# Replacing residues in a minibinder against a barstar domain protein

The target was a barstar (barnase inhibitor) domain-containing protein from Nitrospirota.

Target sequence: MSYLQTPKAPWSSLLVLPAGTTAAALVKVQAGFALRVIHGKKCTTPAGLFTEFAHALGFPDYFGHNWDAMEECLADLEWLPAKGYILLLTDAQAVLADDEDEYETLLEILSDAGEAWSKGQAGGGPKAIAFHALFAVSDQEAPKRKHWGIDPAPMPDLPPPTKGRSSRPAKNGRTPQ

Starting minibinder, 72 residues: SRERRERAKAIRQRLRARVAGESPEIKRLVKKFVQEKFSGDPSEEQLGPSDDEVEARFRAFAAEERARARRR

The site combined an acidic helical surface of the target (Asp68, Glu71, Glu72 and Asp76, with the small Ala69) and its neighboring loop residues Tyr62, Gly64, Asn66 and Glu78. The binder's first helix met the acids with basic side chains, its second lay against target Tyr62, and the following loop reached target Asn66.

Every structure and binding effect described here was computed by a predictive model, not measured. Each step started from the best design so far, called the baseline.

## Step 1: Ser39→Met

Ser39, in the binder's loop, hydrogen-bonded to target Asn66 and rested against target Asp68. Computed binding held level after the replacement. Methionine touched target Asp68, Ala69 and Glu72, but the serine's hydrogen bond and those from the binder's Gly40 backbone disappeared. Added packing may have offset the lost bonds. The baseline stood.

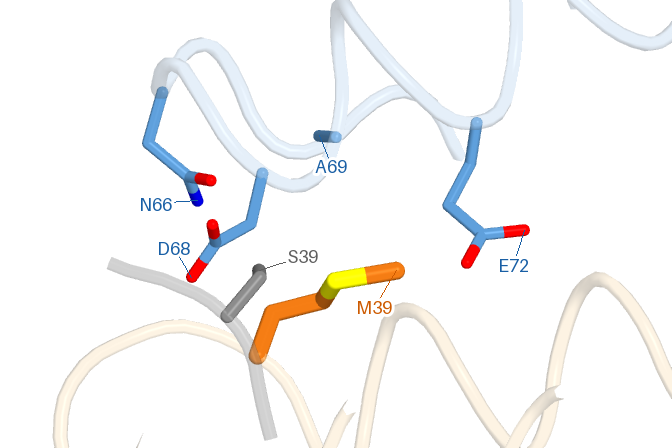
Ser39→Met, with the old side chain gray, the new one orange, and target Asn66, Asp68, Ala69 and Glu72 blue. Dashes in these pictures mark polar contacts in a single prediction; the description keeps to bonds found in a majority of the models.

## Step 2: Ile11→Val and Val30→Leu

Neither Ile11 in the binder's first helix nor Val30 in its second had a steady target contact. The pair left computed binding about the same and was dropped. Both new side chains also lacked steady contacts, which probably explains their small effect.

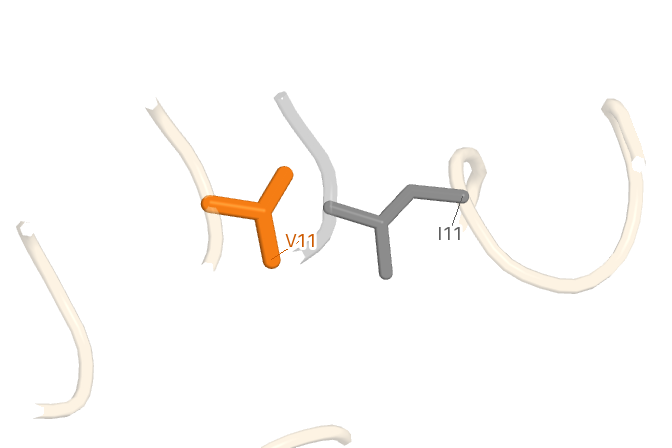
Ile11→Val, with no target residue close enough to draw.

## Step 3: Arg28→Phe and Val34→Ile

Arg28 and Val34, both in the binder's second helix, made no lasting contact with the target. Computed binding went up, and this design became the baseline. Phe28 packed against target Tyr62, while Ile34 grazed target Glu72. Pairing aromatic rings buries nonpolar surface, a plausible source of the gain, although neither replacement was tried alone.

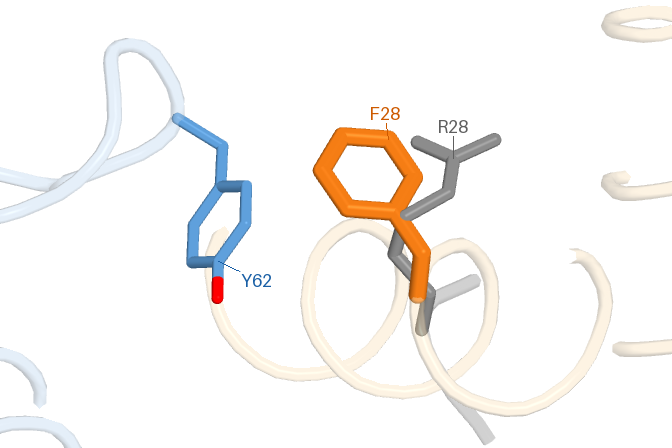
Arg28→Phe beside target Tyr62.

## Step 4: Arg2→Leu and Arg16→Tyr

In the baseline's first helix, Arg2 had no steady partner and Arg16 formed a salt bridge with target Glu72. Replacing both made little difference to computed binding, so the arginines stayed. Tyr16 hydrogen-bonded to the same glutamate and lay against it, suggesting that a neutral donor could stand in for the charge.

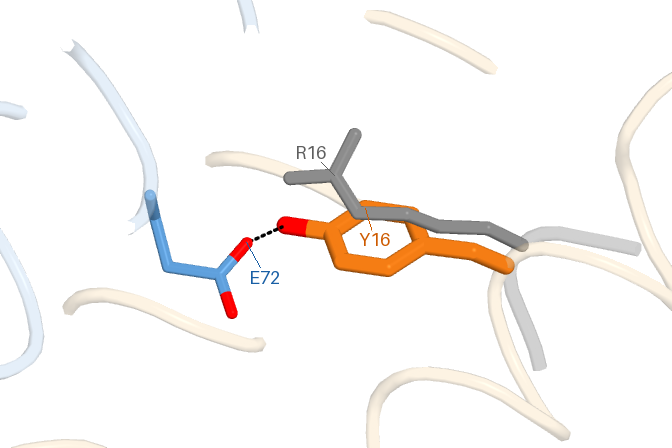
Arg16→Tyr beside target Glu72.

## Step 5: Lys31→Ala and Gly40→Asn

Lys31, in the binder's second helix, packed against target Tyr62 and Asp76 and formed salt bridges with target Asp76 and Glu78. The backbone of binder Gly40 hydrogen-bonded to target Asn66. Computed binding scarcely moved, and the baseline remained.

Ala31 only brushed the tyrosine, while Asn40 bonded to target Asn66. New salt bridges, from binder Arg5 to target Glu108 and binder Arg12 to target Glu71, may have compensated for those lost.

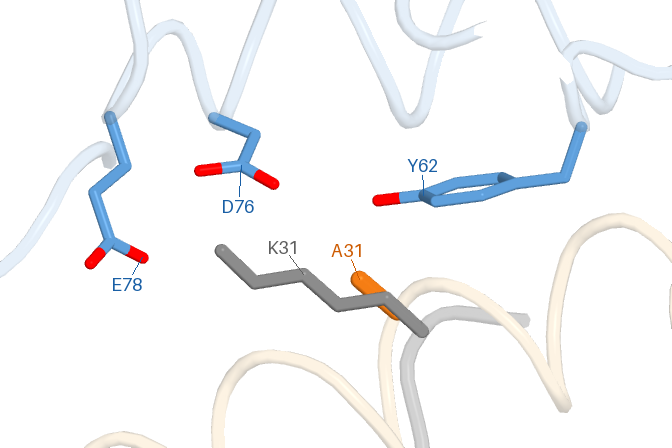
Lys31→Ala near target Tyr62, Asp76 and Glu78.

## Step 6: Lys32→Trp and Gln35→Val

Both of these residues in the binder's second helix touched target Tyr62. Gln35 also packed against target Ala69 and hydrogen-bonded to the target backbone at Gly64 and Ala69. Computed binding went down, and the pair was discarded. The model could not place the binder confidently. Valine's side chain cannot make glutamine's hydrogen bonds, but the bulky tryptophan may also have contributed.

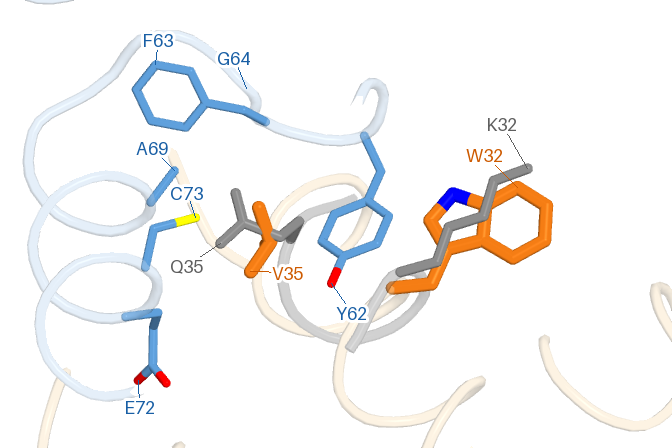
Gln35→Val and Lys32→Trp near target Tyr62, Gly64 and Ala69.

## Step 7: Lys9→His and Lys31→Met

Lys9, in the binder's first helix, paired with target Glu71, while binder Lys31 bridged target Asp76 and Glu78 beside Tyr62. A steep drop in computed binding followed, so both lysines stayed. No reliable pose emerged. Removing positive charge from both helices at once may have cost too much against this acidic surface.

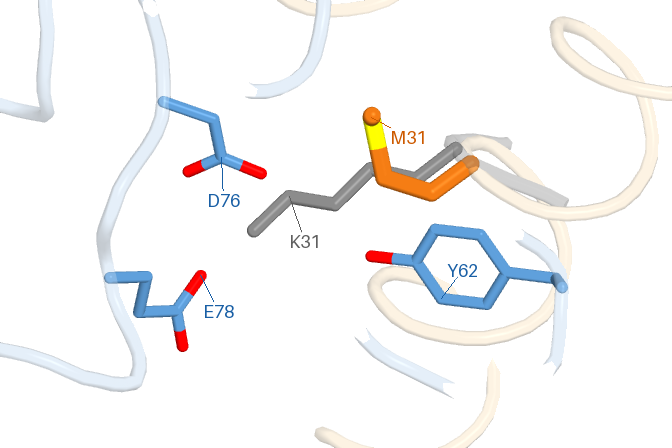
Lys31→Met near target Tyr62, Asp76 and Glu78.

## Step 8: Arg5→Leu and Lys32→Tyr

Arg5, in the baseline's first helix, formed a salt bridge with target Asp68, and binder Lys32 lay against target Tyr62. Computed binding fell sharply, and neither replacement was kept. The binder's position was too uncertain to read contacts from. The cause could have been the missing salt bridge, the ring at position 32, or both.

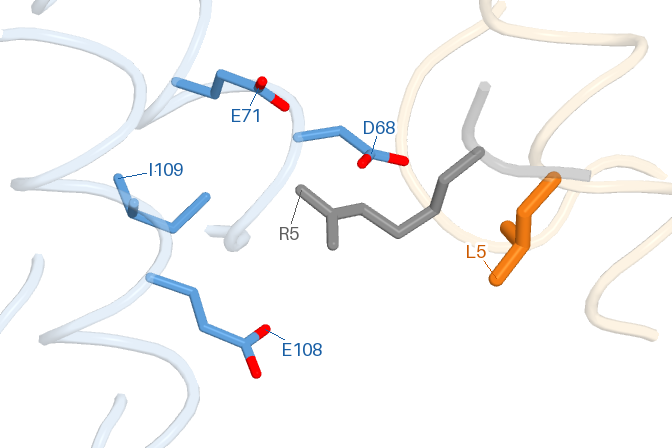
Arg5→Leu near target Asp68, Glu71, Glu108 and Ile109.

## Step 9: Arg2→Lys and Lys31→Leu

Binder Arg2 lacked a steady contact, whereas Lys31 reached target Tyr62, Asp76 and Glu78. These replacements lowered computed binding and were set aside. Lys2 paired with target Glu108, and Leu31 packed against target Tyr62 and Trp79. Binder Lys27 took over the salt bridge to target Glu78. Leucine may have sat poorly beside the acids; lost charge alone is an incomplete explanation, given the alanine in step 5.

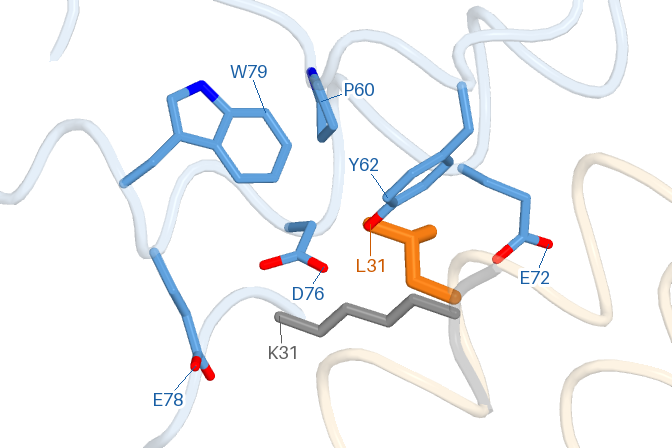
Lys31→Leu near target Tyr62, Asp76, Glu78 and Trp79.

## Step 10: Ser39→Thr

In this baseline, Ser39 hydrogen-bonded to target Asn66 and touched target Ala69. Computed binding went up sharply, and threonine entered the baseline. Thr39 preserved the hydrogen bond while packing against both Asp68 and Ala69 of the target. As the only replacement, it earned the credit. Its extra methyl group probably improved the fit without sacrificing the hydroxyl, which methionine had lacked in step 1.

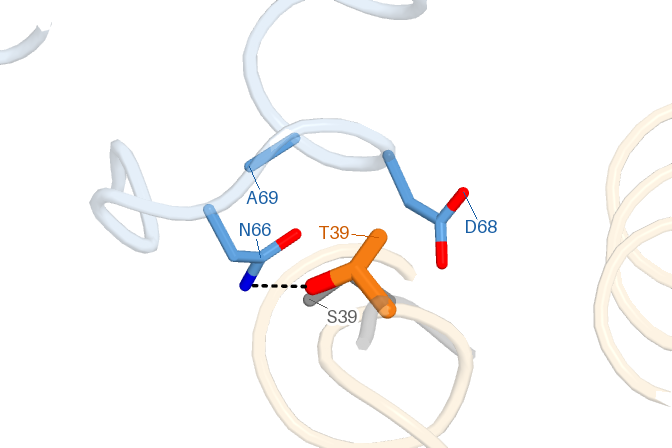
Ser39→Thr beside target Asn66, Asp68 and Ala69.

## Step 11: Arg5→Gly and Gln35→Arg

Binder Arg5 paired with target Asp68, and binder Gln35 bonded to the target backbone at Gly64 and Ala69. With both replaced, computed binding plunged, and the design was dropped. The model found no dependable arrangement of the chains. Arginine may have been too long for glutamine's place, while glycine offers no salt bridge and tends to destabilize helices.

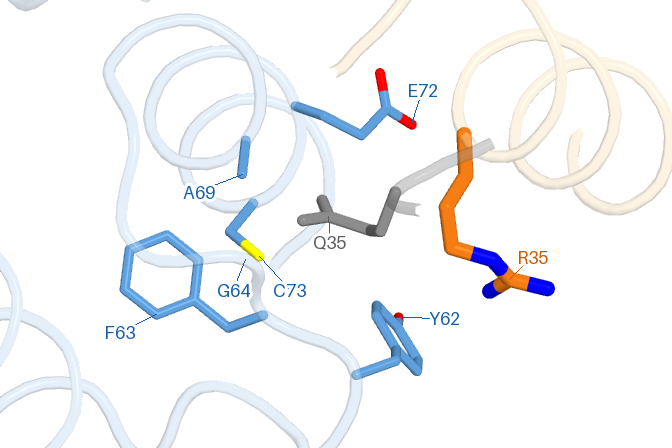
Gln35→Arg near target Tyr62, Gly64 and Ala69.

## Step 12: Arg5→Glu and Lys32→Gly

The binder's Arg5 and Lys32 contacted target Asp68 and Tyr62, respectively. Computed binding declined, leaving the baseline in place. Glu5 found no steady partner, and Gly32 hardly reached the tyrosine. Likely contributors were a negative charge near target acids and the loss of lysine's carbon chain against the ring.

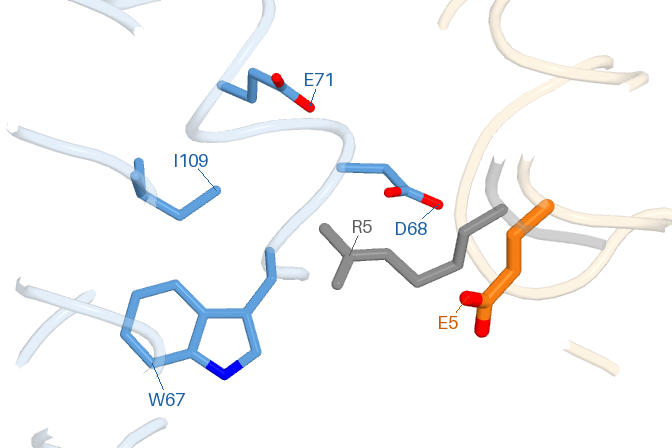
Arg5→Glu near target Trp67, Asp68, Glu71 and Ile109.

## Step 13: Arg12→Leu and Lys32→Leu

Arg12, in the binder's first helix, packed against target Glu72 and formed a salt bridge with it; binder Lys32 touched target Tyr62. Computed binding went down steeply, and the pair was rejected. Leu32 still packed against the tyrosine, but Leu12 merely skimmed the glutamate. This points toward the lost salt bridge, without isolating it as the cause.

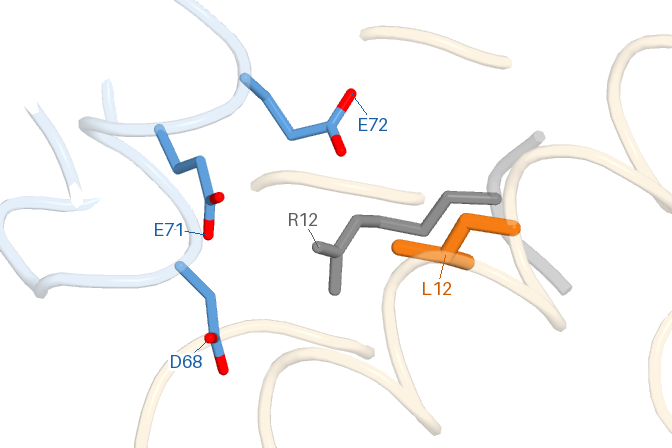
Arg12→Leu near target Asp68, Glu71 and Glu72.

## Step 14: Lys31→Gln and Ile34→Val

Binder Lys31 lay against target Tyr62 and bridged target Asp76 and Glu78, while binder Ile34 lightly touched target Glu72. The result was lower computed binding, so neither replacement was carried forward. Gln31 retained only the tyrosine contact, Val34 still grazed the glutamate, and binder Gly40 lost its bond to target Asn66. The missing polar contacts may have mattered because, unlike in step 5, no new salt bridges appeared.

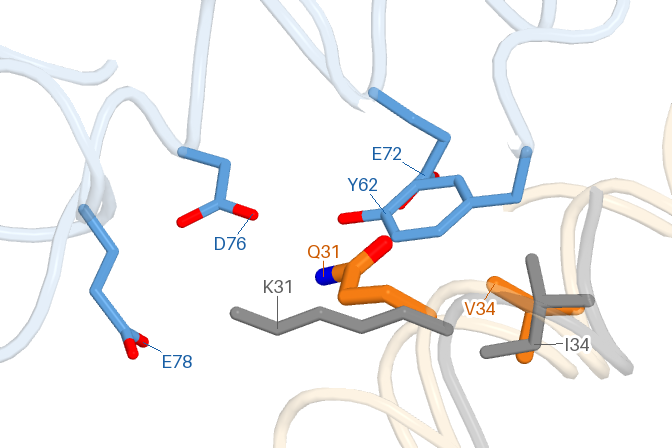
Lys31→Gln and Ile34→Val near target Tyr62, Glu72, Asp76 and Glu78.

## Step 15: Arg57→Gln

Arg57, in the binder's fourth helix, had no steady contact with the target. Computed binding was essentially unchanged, and arginine stayed. Glutamine found no partner either, as expected for a position away from the interface.

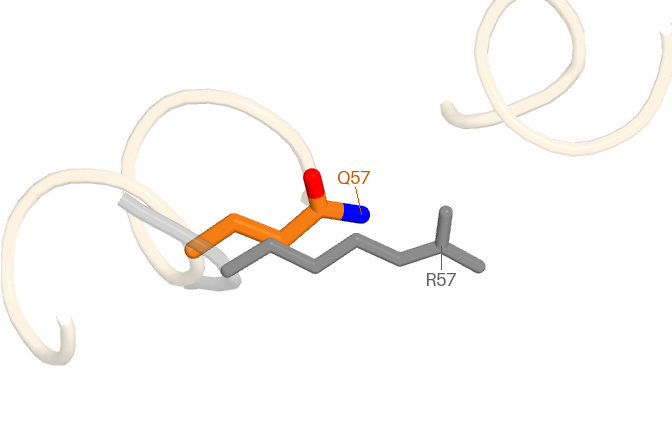
Arg57→Gln, with no target residue near enough to show.

## Step 16: Arg16→His and Glu64→Arg

Binder Arg16 formed a salt bridge with target Glu72, while Glu64, in the binder's fourth helix, had no target partner. Computed binding rose, and both replacements joined the baseline. His16 hydrogen-bonded to target Glu72, and Arg64 made no steady contact. These contacts do not explain the gain, since tyrosine had bonded similarly in step 4. Histidine's smaller size or a longer-range attraction between Arg64 and the target's acids might have helped.

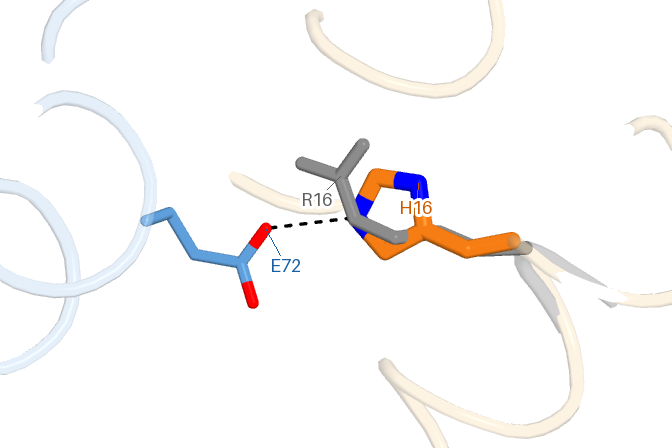
Arg16→His beside target Glu72.

## The resulting design and the target's preferences

The best design came from step 16 and carried Arg16→His, Arg28→Phe, Val34→Ile, Ser39→Thr and Glu64→Arg. Its computed binding was far above that of the start, and its interface was predicted with confidence.

Final sequence: SRERRERAKAIRQRLHARVAGESPEIKFLVKKFIQEKFTGDPSEEQLGPSDDEVEARFRAFAARERARARRR

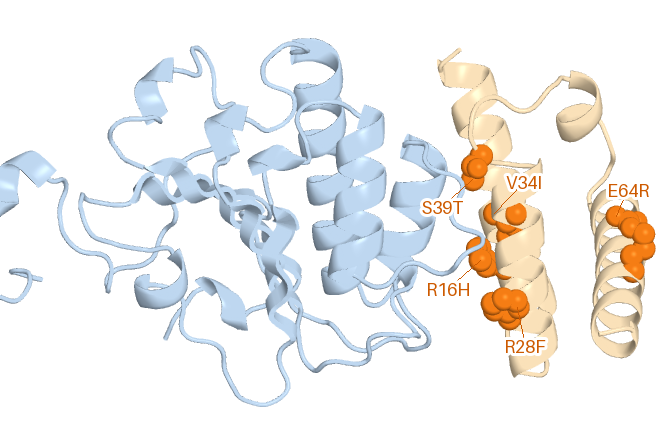
The final complex, with the target pale blue, the binder pale orange, and side chains that differ from the start as orange spheres.

The predictions favored basic binder residues opposite the acids: Lys9 and Arg12 at target Glu71 and Glu72, and Lys31 at target Asp76 and Glu78, although one design tolerated alanine at 31. At binder position 16, a hydrogen-bonding side chain sufficed. Around target Tyr62, the favored arrangement was an aromatic ring at binder position 28, lysines at 31 and 32, and a glutamine at 35 that reached the target backbone, with Ile34 nearby against target Glu72. The clearest single preference was for threonine at binder position 39, which combined a hydrogen bond with compact packing.

The predictions disfavored every design that replaced binder Arg5, Lys9, Arg12, Lys32 or Gln35, though those replacements always came in pairs. On that evidence, a binder should avoid trading these side chains for hydrophobic, oversized or acidic ones, or for glycine, and should add packing where its existing polar contacts can survive.